Variants of a minibinder against UPF0235 protein A3A21_02210

The target is the bacterial UPF0235 protein A3A21_02210.

Target sequence: MKIYVRAKPKSKKEYVKKLDEIHFEVAVREPPEDGKANQAVIKKLKEYFNLTFADISLVSGNTSKEKVFEINKDV

Starting binder sequence: SMRRILRKLRFLIQIIVQFLNVNENEDEGGEKEMEGESLAAIRERISMAREAIGEGKDIIAKHPSPDTQKLLKRLNKLKRKSDRAKARVQ

Co-folded model of the target and the binder:
């Protein structure tokens, strides 16, 4: 299952906002440089969906605020 | 399929490398410090990396193959790097 995430780096507040079943907005305090925001977004999604790290993959948007993650529990 | 398992393990390793902020190809002294990051944040990233390493090893134990054993060698190397990083921030 793929989800579409709009990342908001350098945010004053950290949150996960569900826009619909597959679209999310994730705010993190970390800056976008050096993968810092990506790390924080992965952590937030893992907590939000109650997943393991093996269940979540960044498919596209490594350097973009518009990111696509794969949620994959069948291992 | 083994292909899906290997893809998942490779991405998991990518996440681990990012959490440890290290150069995987170097045997020693590959980590980079993030400017302005608190000690608590560093410890948390290391803890997440170590959790992810454990998850990767568990997957490999369930799906033994020559290809997954190659990835286990990478995970073992990353585990040693995480041990050094943990010791450094304690």
């Amino acid at each position: 299952m793929k989800i579409y995430v709009r990342a908001k780096p350098k945010s004053k507040k950290e949150y996960v906002k569900k826009l619909d079943e597959i679209h999310f907005e994730v705010a993190v305090r970390e800056p976008p440089e050096d993968g810092k925001a990506n790390q924080a977004v992965i952590k937030k999604l893992k907590e939000y969906f109650n997943l393991t790290f093996a269940d979540i993959s960044l498919v596209s948007g490594n350097t973009s605020k518009e990111k696509v993650f794969e949620i994959n529990k069948d291992v | 399929s083994m292909r899906r398992i290997l893809r998942k393990l490779r991405f998991l390793i990518q996440i681990i490398v990012q959490f440890l902020n290290v150069n995987e190809n170097e045997d020693e002294g590959g980590e980079k410090e993030m400017e302005g990051e608190s000690l608590a944040a560093i410890r948390e990233r290391i803890s997440m990396a170590r959790e992810a390493i454990g998850e990767g090893k568990d997957i490999i134990a369930k799906h033994p193959s020559p290809d997954t054993q190659k990835l286990l060698k990478r995970l073992n190397k990353l585990k040693r790097k995480s041990d050094r990083a943990k010791a450094r921030v304690q």

All structures here are predictions, and every ranking is computed from the modelled interface rather than measured.

The first mutant changes binder Arg4 to Tyr and Lys8 to Arg in helix 1, and Glu55 to Asp in helix 2. Arg4 has no lasting target contact, Lys8 lies against target Ala54, Asn72 and Val75, and Glu55 touches target Thr52 and hydrogen-bonds to the backbone of Phe53 and Ala54. The mutant ranks higher than the start and becomes the working design.

Tyr4 now hydrogen-bonds to target Asn72, while Arg8 bonds to the backbone of target Ala54 and forms a salt bridge with target Asp55. The binder's own Asp55 keeps the Thr52 contact and the Phe53 backbone bond, and its Arg7 gains a salt bridge with target Glu70. The new polar pairings may explain the gain, though no swap is isolated.

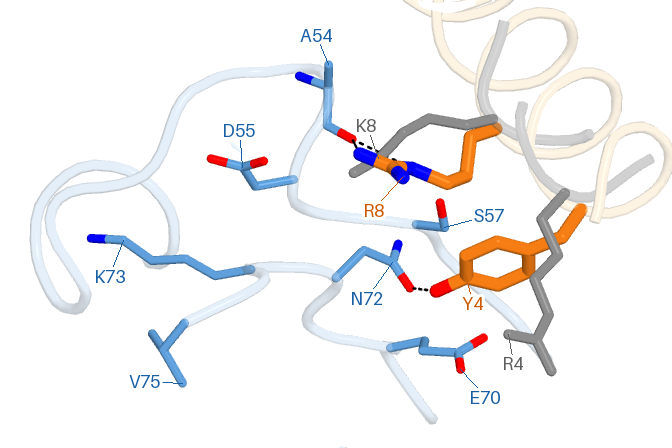
Binder Lys8 to Arg and Arg4 to Tyr, with old side chains in gray, new ones in orange, and target residues including Ala54, Asp55 and Asn72 in blue. Here and below, any dashes link polar atoms that lie close in one sampled model; the text goes by what most predictions agree on, which may be fewer bonds.

Binder Tyr4 to Arg and Arg8 to Lys come with Ser82 to Tyr in helix 3. Tyr4 and Arg8 both meet target Asn72, while Ser82 has no regular partner on the target. This combination ranks lower than the working design. Its placement is uncertain, but the result fits a useful role for the Arg8 guanidinium, which can engage backbone and carboxylate together.

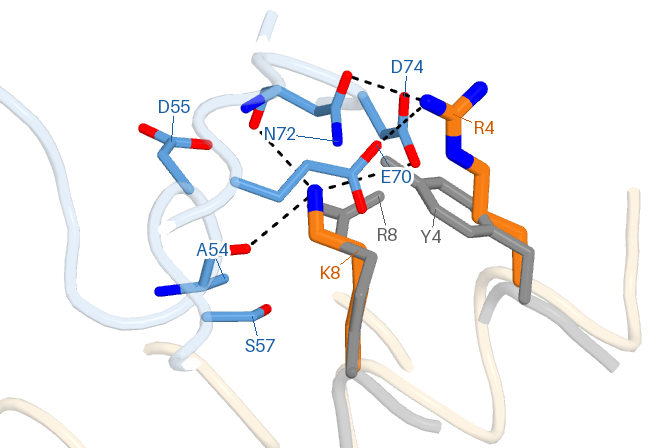
Binder Arg8 to Lys and Tyr4 to Arg near target Ala54, Asp55 and Asn72.

The next swaps are binder Tyr4 to Thr, Glu51 to Ser and Asp55 to Thr. Tyr4 bonds to target Asn72, Glu51 in helix 2 pairs with target Lys46, and Asp55 bonds to the target backbone. The mutant ranks far lower, and no reliable complex emerges. Removing both carboxylates may undo the polar anchoring of helix 2.

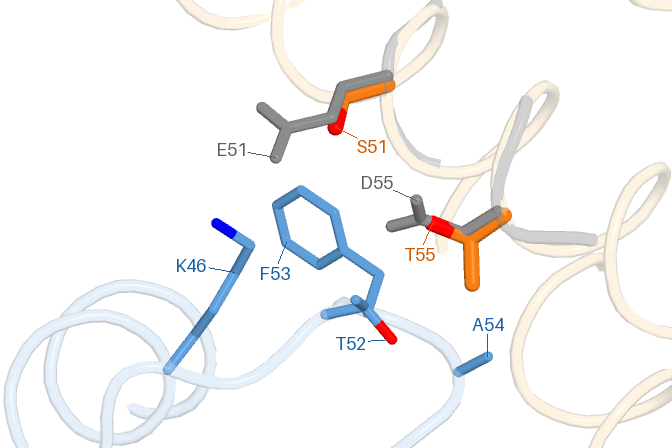
Binder Asp55 to Thr and Glu51 to Ser, overlaid on the earlier pose beside target Lys46, Thr52 and Phe53.

Binder Phe19 to Val shrinks a helix 1 residue that rests against target Gln39 and Phe53. It ranks lower. The model cannot place the binder with confidence; in this background, neighboring side chains may be unable to make up for the missing ring.

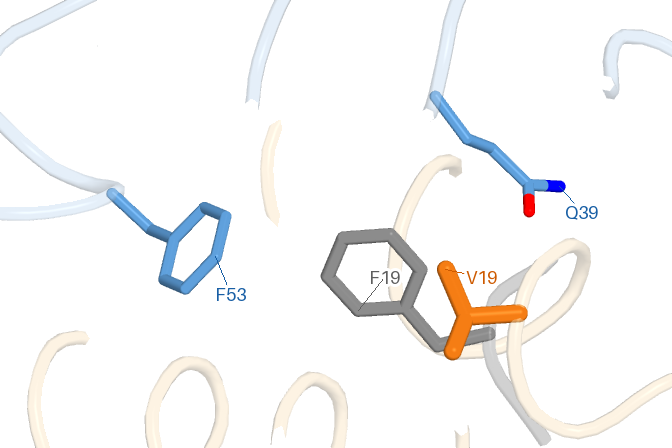
Binder Phe19 to Val with target Gln39 and Phe53.

Binder Ile15 to Phe enlarges a helix 1 residue touching target Ile42 and Phe53. This mutant ranks far higher and takes over as the working design. The ring reaches target Ile42, Ile56, Ser57 and Leu58, while binder Phe11 picks up target Val59 and binder Met34 picks up target Asp34. The broad aromatic side chain probably fills this largely hydrophobic patch more fully.

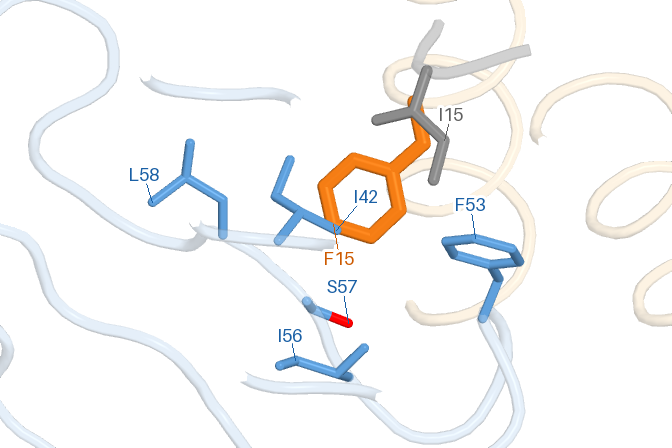
Binder Ile15 to Phe among target Ile42, Phe53, Ile56, Ser57 and Leu58.

Binder Tyr4 to Thr, Leu12 to Ile and Phe15 to Val all fall in helix 1. Tyr4 meets target Asn72, Leu12 covers target Phe53 and Ala54, and Phe15 fills the patch by target Ile42. Together they rank far lower, with no dependable docking. All three replacements are beta-branched, which could weaken the helix on top of losing the Phe15 ring.

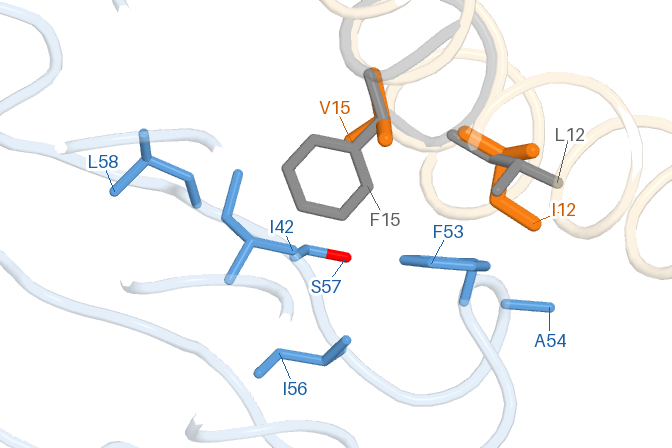
Binder Phe15 to Val and Leu12 to Ile, superimposed on the earlier pose with target Ile42, Phe53 and Ala54.

Another mutant combines binder Arg8 to Tyr, Phe19 to Ile and Glu44 to Tyr. Arg8 pairs with target Asp55, Phe19 touches target Gln39, Ile42 and Phe53, and Glu44 in helix 2 pairs with target Lys43. It ranks far lower. The binding geometry is unresolved, but tyrosine cannot replace either salt bridge, a plausible cost.

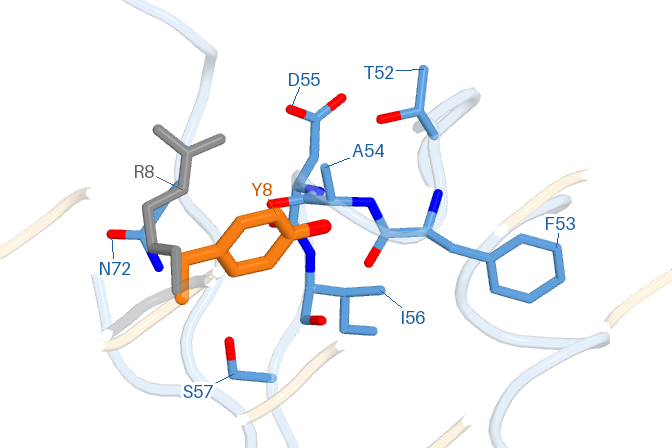
Binder Arg8 to Tyr, placed on the earlier pose near target Ala54, Asp55 and Asn72.

Binder Phe11 to Met replaces a helix 1 ring lying across target Ser57, Leu58 and Val59. The swap ranks lower. Methionine keeps Ser57 and Val59 but loses Leu58, suggesting that a flexible chain covers this strand less well than a flat ring.

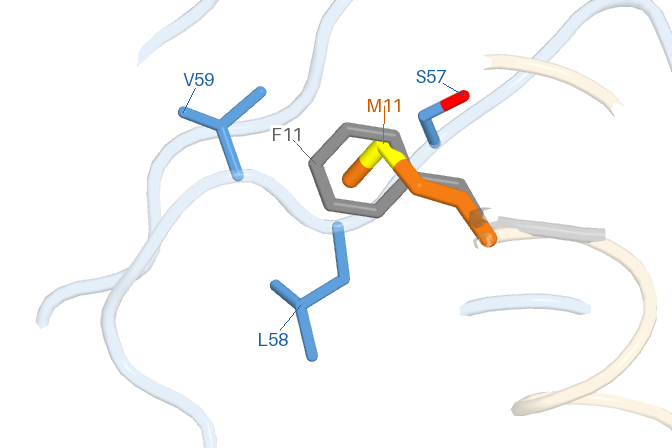
Binder Phe11 to Met against target Ser57, Leu58 and Val59.

Binder Phe11 to Val alters the same contact with the target strand, and the result ranks far lower. Valine reaches only target Ser57. Binder Phe15 also loses target Leu58, though it gains Phe53. Valine appears too short to span the strand.

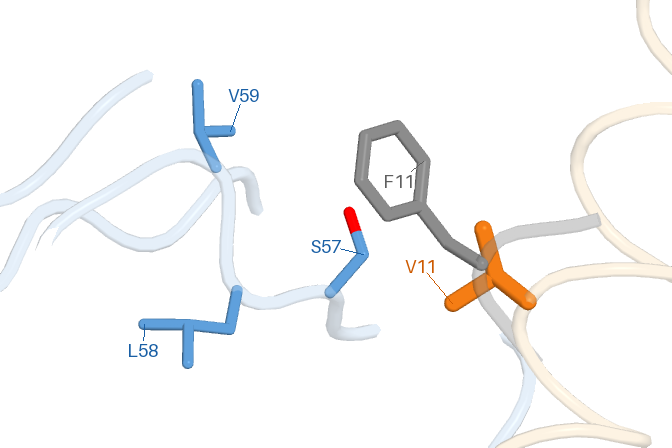
Binder Phe11 to Val against target Ser57, Leu58 and Val59.

Binder Asp55 to His changes the residue that touches target Thr52 and bonds to the Phe53 backbone. On its own, this swap ranks far lower, and the complex is poorly defined. A compact carboxylate probably suits the exposed backbone amides at the start of the target helix better than a bulkier imidazole.

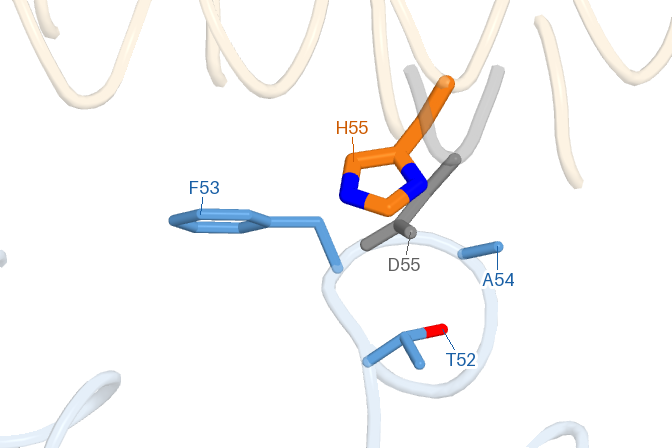
Binder Asp55 to His beside target Thr52, Phe53 and Ala54.

Binder Phe19 to Thr is paired with Ile59 to Leu in helix 2. Phe19 contacts target Gln39, Ile42 and Phe53, and Ile59 contacts target Ala54 and Asp74. The pair ranks higher, and both swaps enter the working design.

Thr19 only grazes Gln39, and Leu59 stays on Ala54. Binder Phe15 trades target Ile56 and Ser57 for Gln39 and Phe53, while binder Phe11 leaves target Val59. Phe15 seems to take over the surface that Phe19 vacates, which could explain why a small residue at 19 is tolerated here but costly alongside Ile15. Leucine's helix preference may also help.

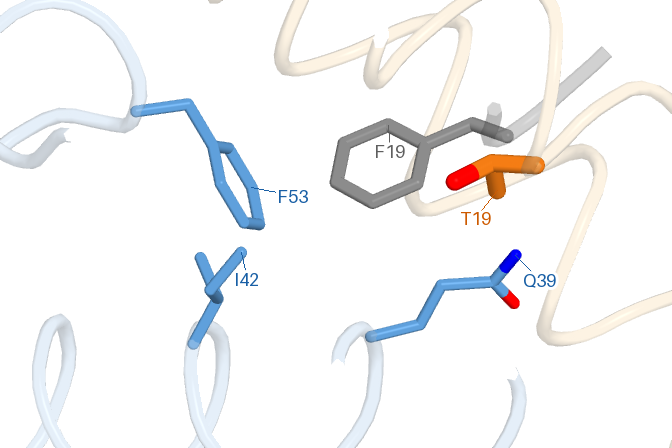
Binder Phe19 to Thr with target Gln39, Ile42 and Phe53.

Binder Leu12 to Ile now appears alone, at the contact with target Phe53 and Ala54. It ranks lower. Isoleucine touches the same residues, so the contacts do not explain the drop; branching near the backbone may fit the helix less well.

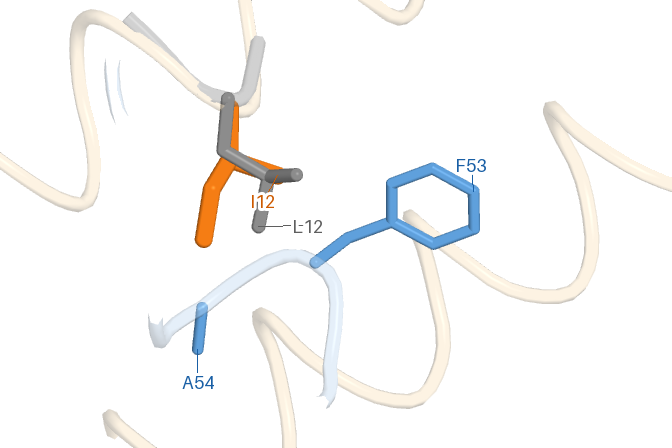
Binder Leu12 to Ile next to target Phe53 and Ala54.

Binder Phe15 to Ala replaces the ring that now sits against target Gln39, Ile42 and Phe53. The mutant ranks far lower. Alanine makes no consistent target contact, and added contacts from binder Phe11, Thr19 and Met48 apparently cannot offset the lost hydrophobic bulk.

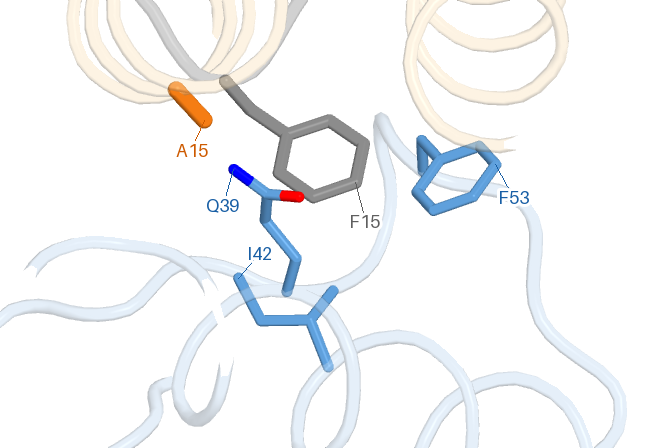
Binder Phe15 to Ala with target Gln39, Ile42 and Phe53.

Binder Phe11 to His and Phe15 to Val change neighboring rings, the former on target Ile42, Ser57 and Leu58, the latter on Gln39, Ile42 and Phe53. This pair ranks far lower. His11 stays on the strand and hydrogen-bonds to the Leu58 backbone, but Val15 scarcely reaches Ile42. The new bond seems a poor exchange for nonpolar coverage.

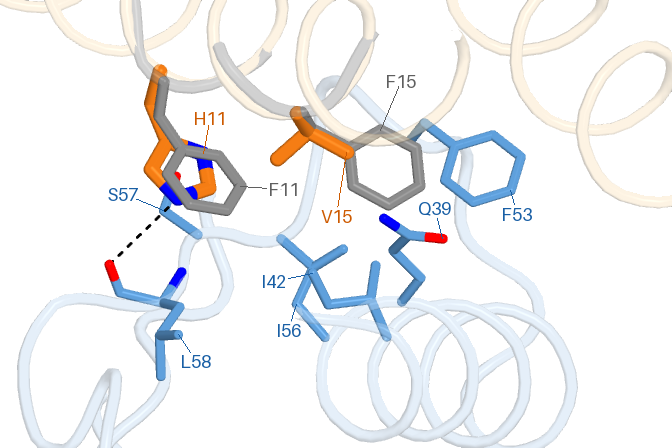
Binder Phe11 to His and Phe15 to Val near target Ile42, Phe53, Ser57 and Leu58.

Binder Glu51 to Phe changes a residue that forms a salt bridge with target Lys46 and leans on target Phe53. It ranks far lower. The ring retains the Phe53 contact but loses the bridge, pointing to charge pairing as the main contribution of this position.

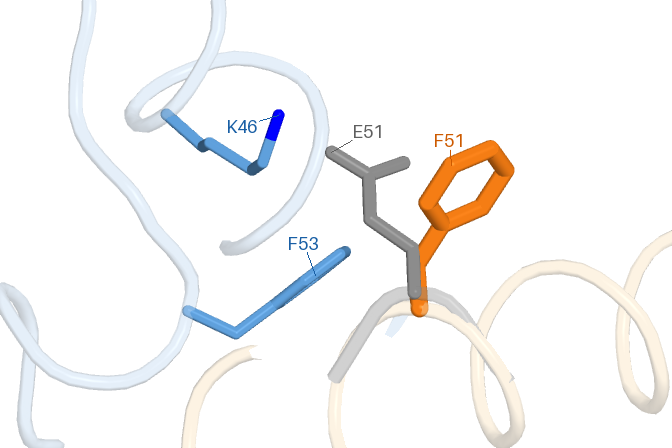
Binder Glu51 to Phe beside target Lys46 and Phe53.

Binder Tyr4 to Trp, Ala52 to Trp and Leu59 to Val affect contacts with target Asn72, Phe53 and Ala54, respectively. The set ranks far lower and yields no trustworthy arrangement of the chains. Tryptophan at 52 may crowd the place where helix 2 meets Phe53, though the other swaps could share the cost.

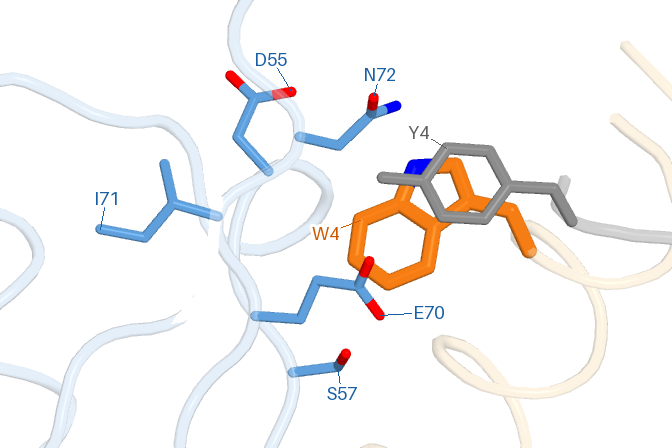
Binder Tyr4 to Trp near target Asp55, Glu70 and Asn72.

Binder Phe15 to His, Met48 to Tyr and Leu59 to Val come next. Phe15 meets target Gln39, Ile42 and Phe53, Met48 in helix 2 meets target Lys43 and Phe53, and Leu59 meets target Ala54. The mutant ranks far lower. His15 keeps only Ile42, Tyr48 leaves Lys43 and bonds to the Gln39 backbone, and Val59 just brushes Ala54. Thinner hydrophobic packing is a likely cause, but it cannot be pinned on one swap.

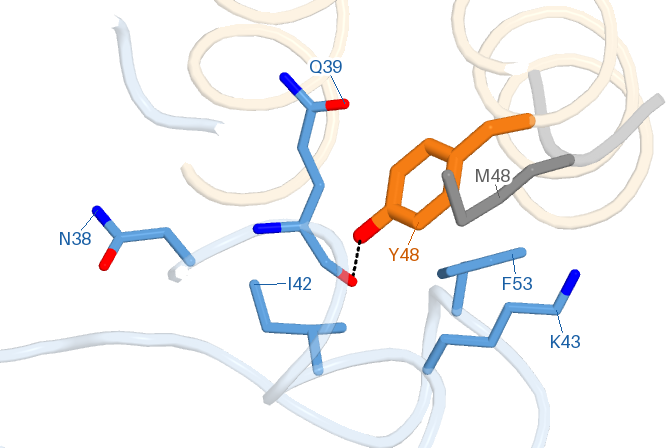
Binder Met48 to Tyr among target Gln39, Lys43 and Phe53.

Binder Tyr4 to Ala and Thr19 to Leu come with Met34 to His in a loop. Tyr4 bonds to target Asn72, Thr19 skims target Gln39, and Met34 touches target Asp34 and Lys36. This mutant ranks higher and becomes the working design. Leu19 settles against Gln39, while Ala4 and His34 have no persistent target contact. Better packing at 19 or greater helix propensity may be responsible, and the old contacts at 4 and 34 appear dispensable here.

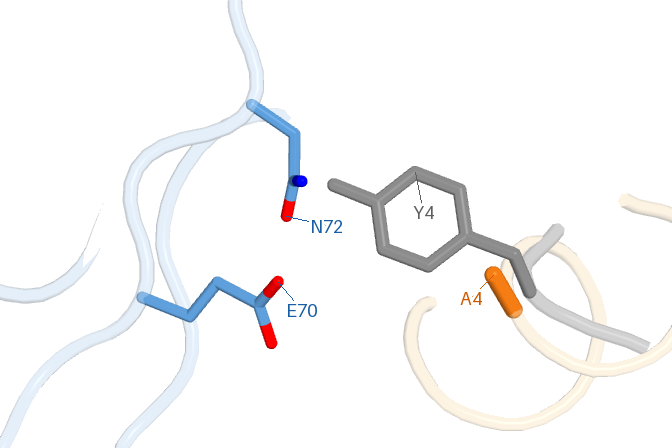
Binder Tyr4 to Ala with target Glu70 and Asn72.

Binder Arg8 to Trp and Leu19 to Glu change the link to target Ala54, Asp55 and Asn72 and the contact with target Gln39. The result ranks far lower, and its binding mode is uncertain. Tryptophan cannot supply the salt bridge, and a charge at 19 may be costly to bury.

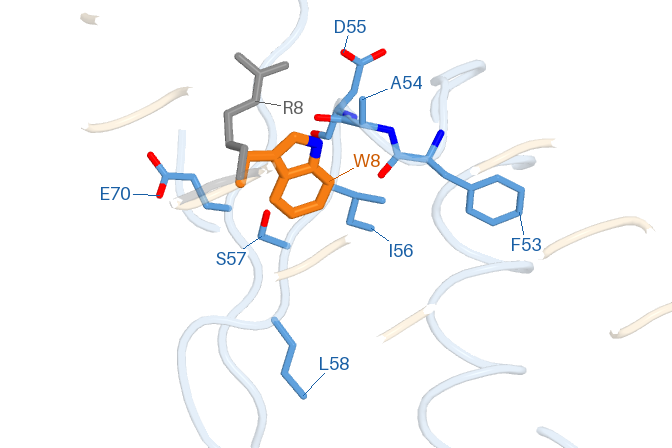
Binder Arg8 to Trp, overlaid on the earlier pose near target Ala54, Asp55 and Glu70.

The best design overall is the working design reached with Tyr4 to Ala, Thr19 to Leu and Met34 to His. Relative to the starting binder, it carries Arg4 to Ala, Lys8 to Arg, Ile15 to Phe, Phe19 to Leu, Met34 to His, Glu55 to Asp and Ile59 to Leu. It ranks far higher than the start, and its interface is predicted with confidence.

Final binder sequence: SMRAILRRLRFLIQFIVQLLNVNENEDEGGEKEHEGESLAAIRERISMAREAIGDGKDLIAKHPSPDTQKLLKRLNKLKRKSDRAKARVQ

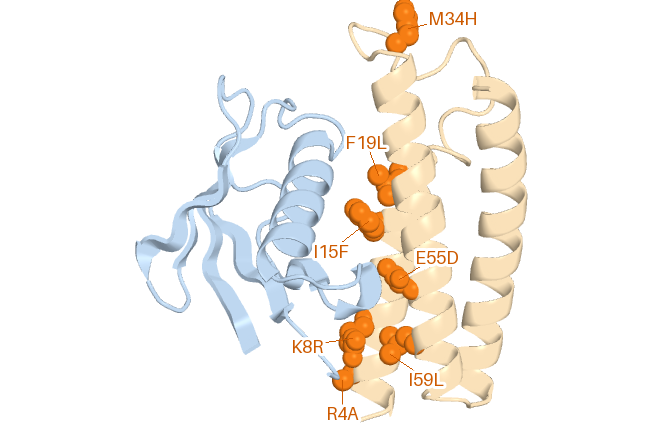
The final complex, with the target in pale blue, the binder in pale orange and side chains that differ from the start as orange spheres.

Against this target, the predictions favor a hydrophobic center built from binder helices 1 and 2. Phenylalanine is preferred at 11, over target Ile42, Ser57 and Leu58, and at 15, over target Gln39, Ile42 and Phe53. Binder Leu12, Met48 and Ala52 surround target Phe53, although the last two are varied only alongside other swaps. Leucines at 19 and 59 cover target Gln39 and Ala54, with support likewise drawn from combined mutants.

Around that center, the predictions favor matched charges: binder Arg8 with target Asp55, binder Glu51 with target Lys46 and, less certainly, binder Glu44 with target Lys43. They also favor aspartate at binder position 55, bonded to the backbone of target Phe53. They disfavor smaller or more polar side chains at 11 and 15, isoleucine at 12, histidine at 55, and aromatic residues in place of the salt bridges.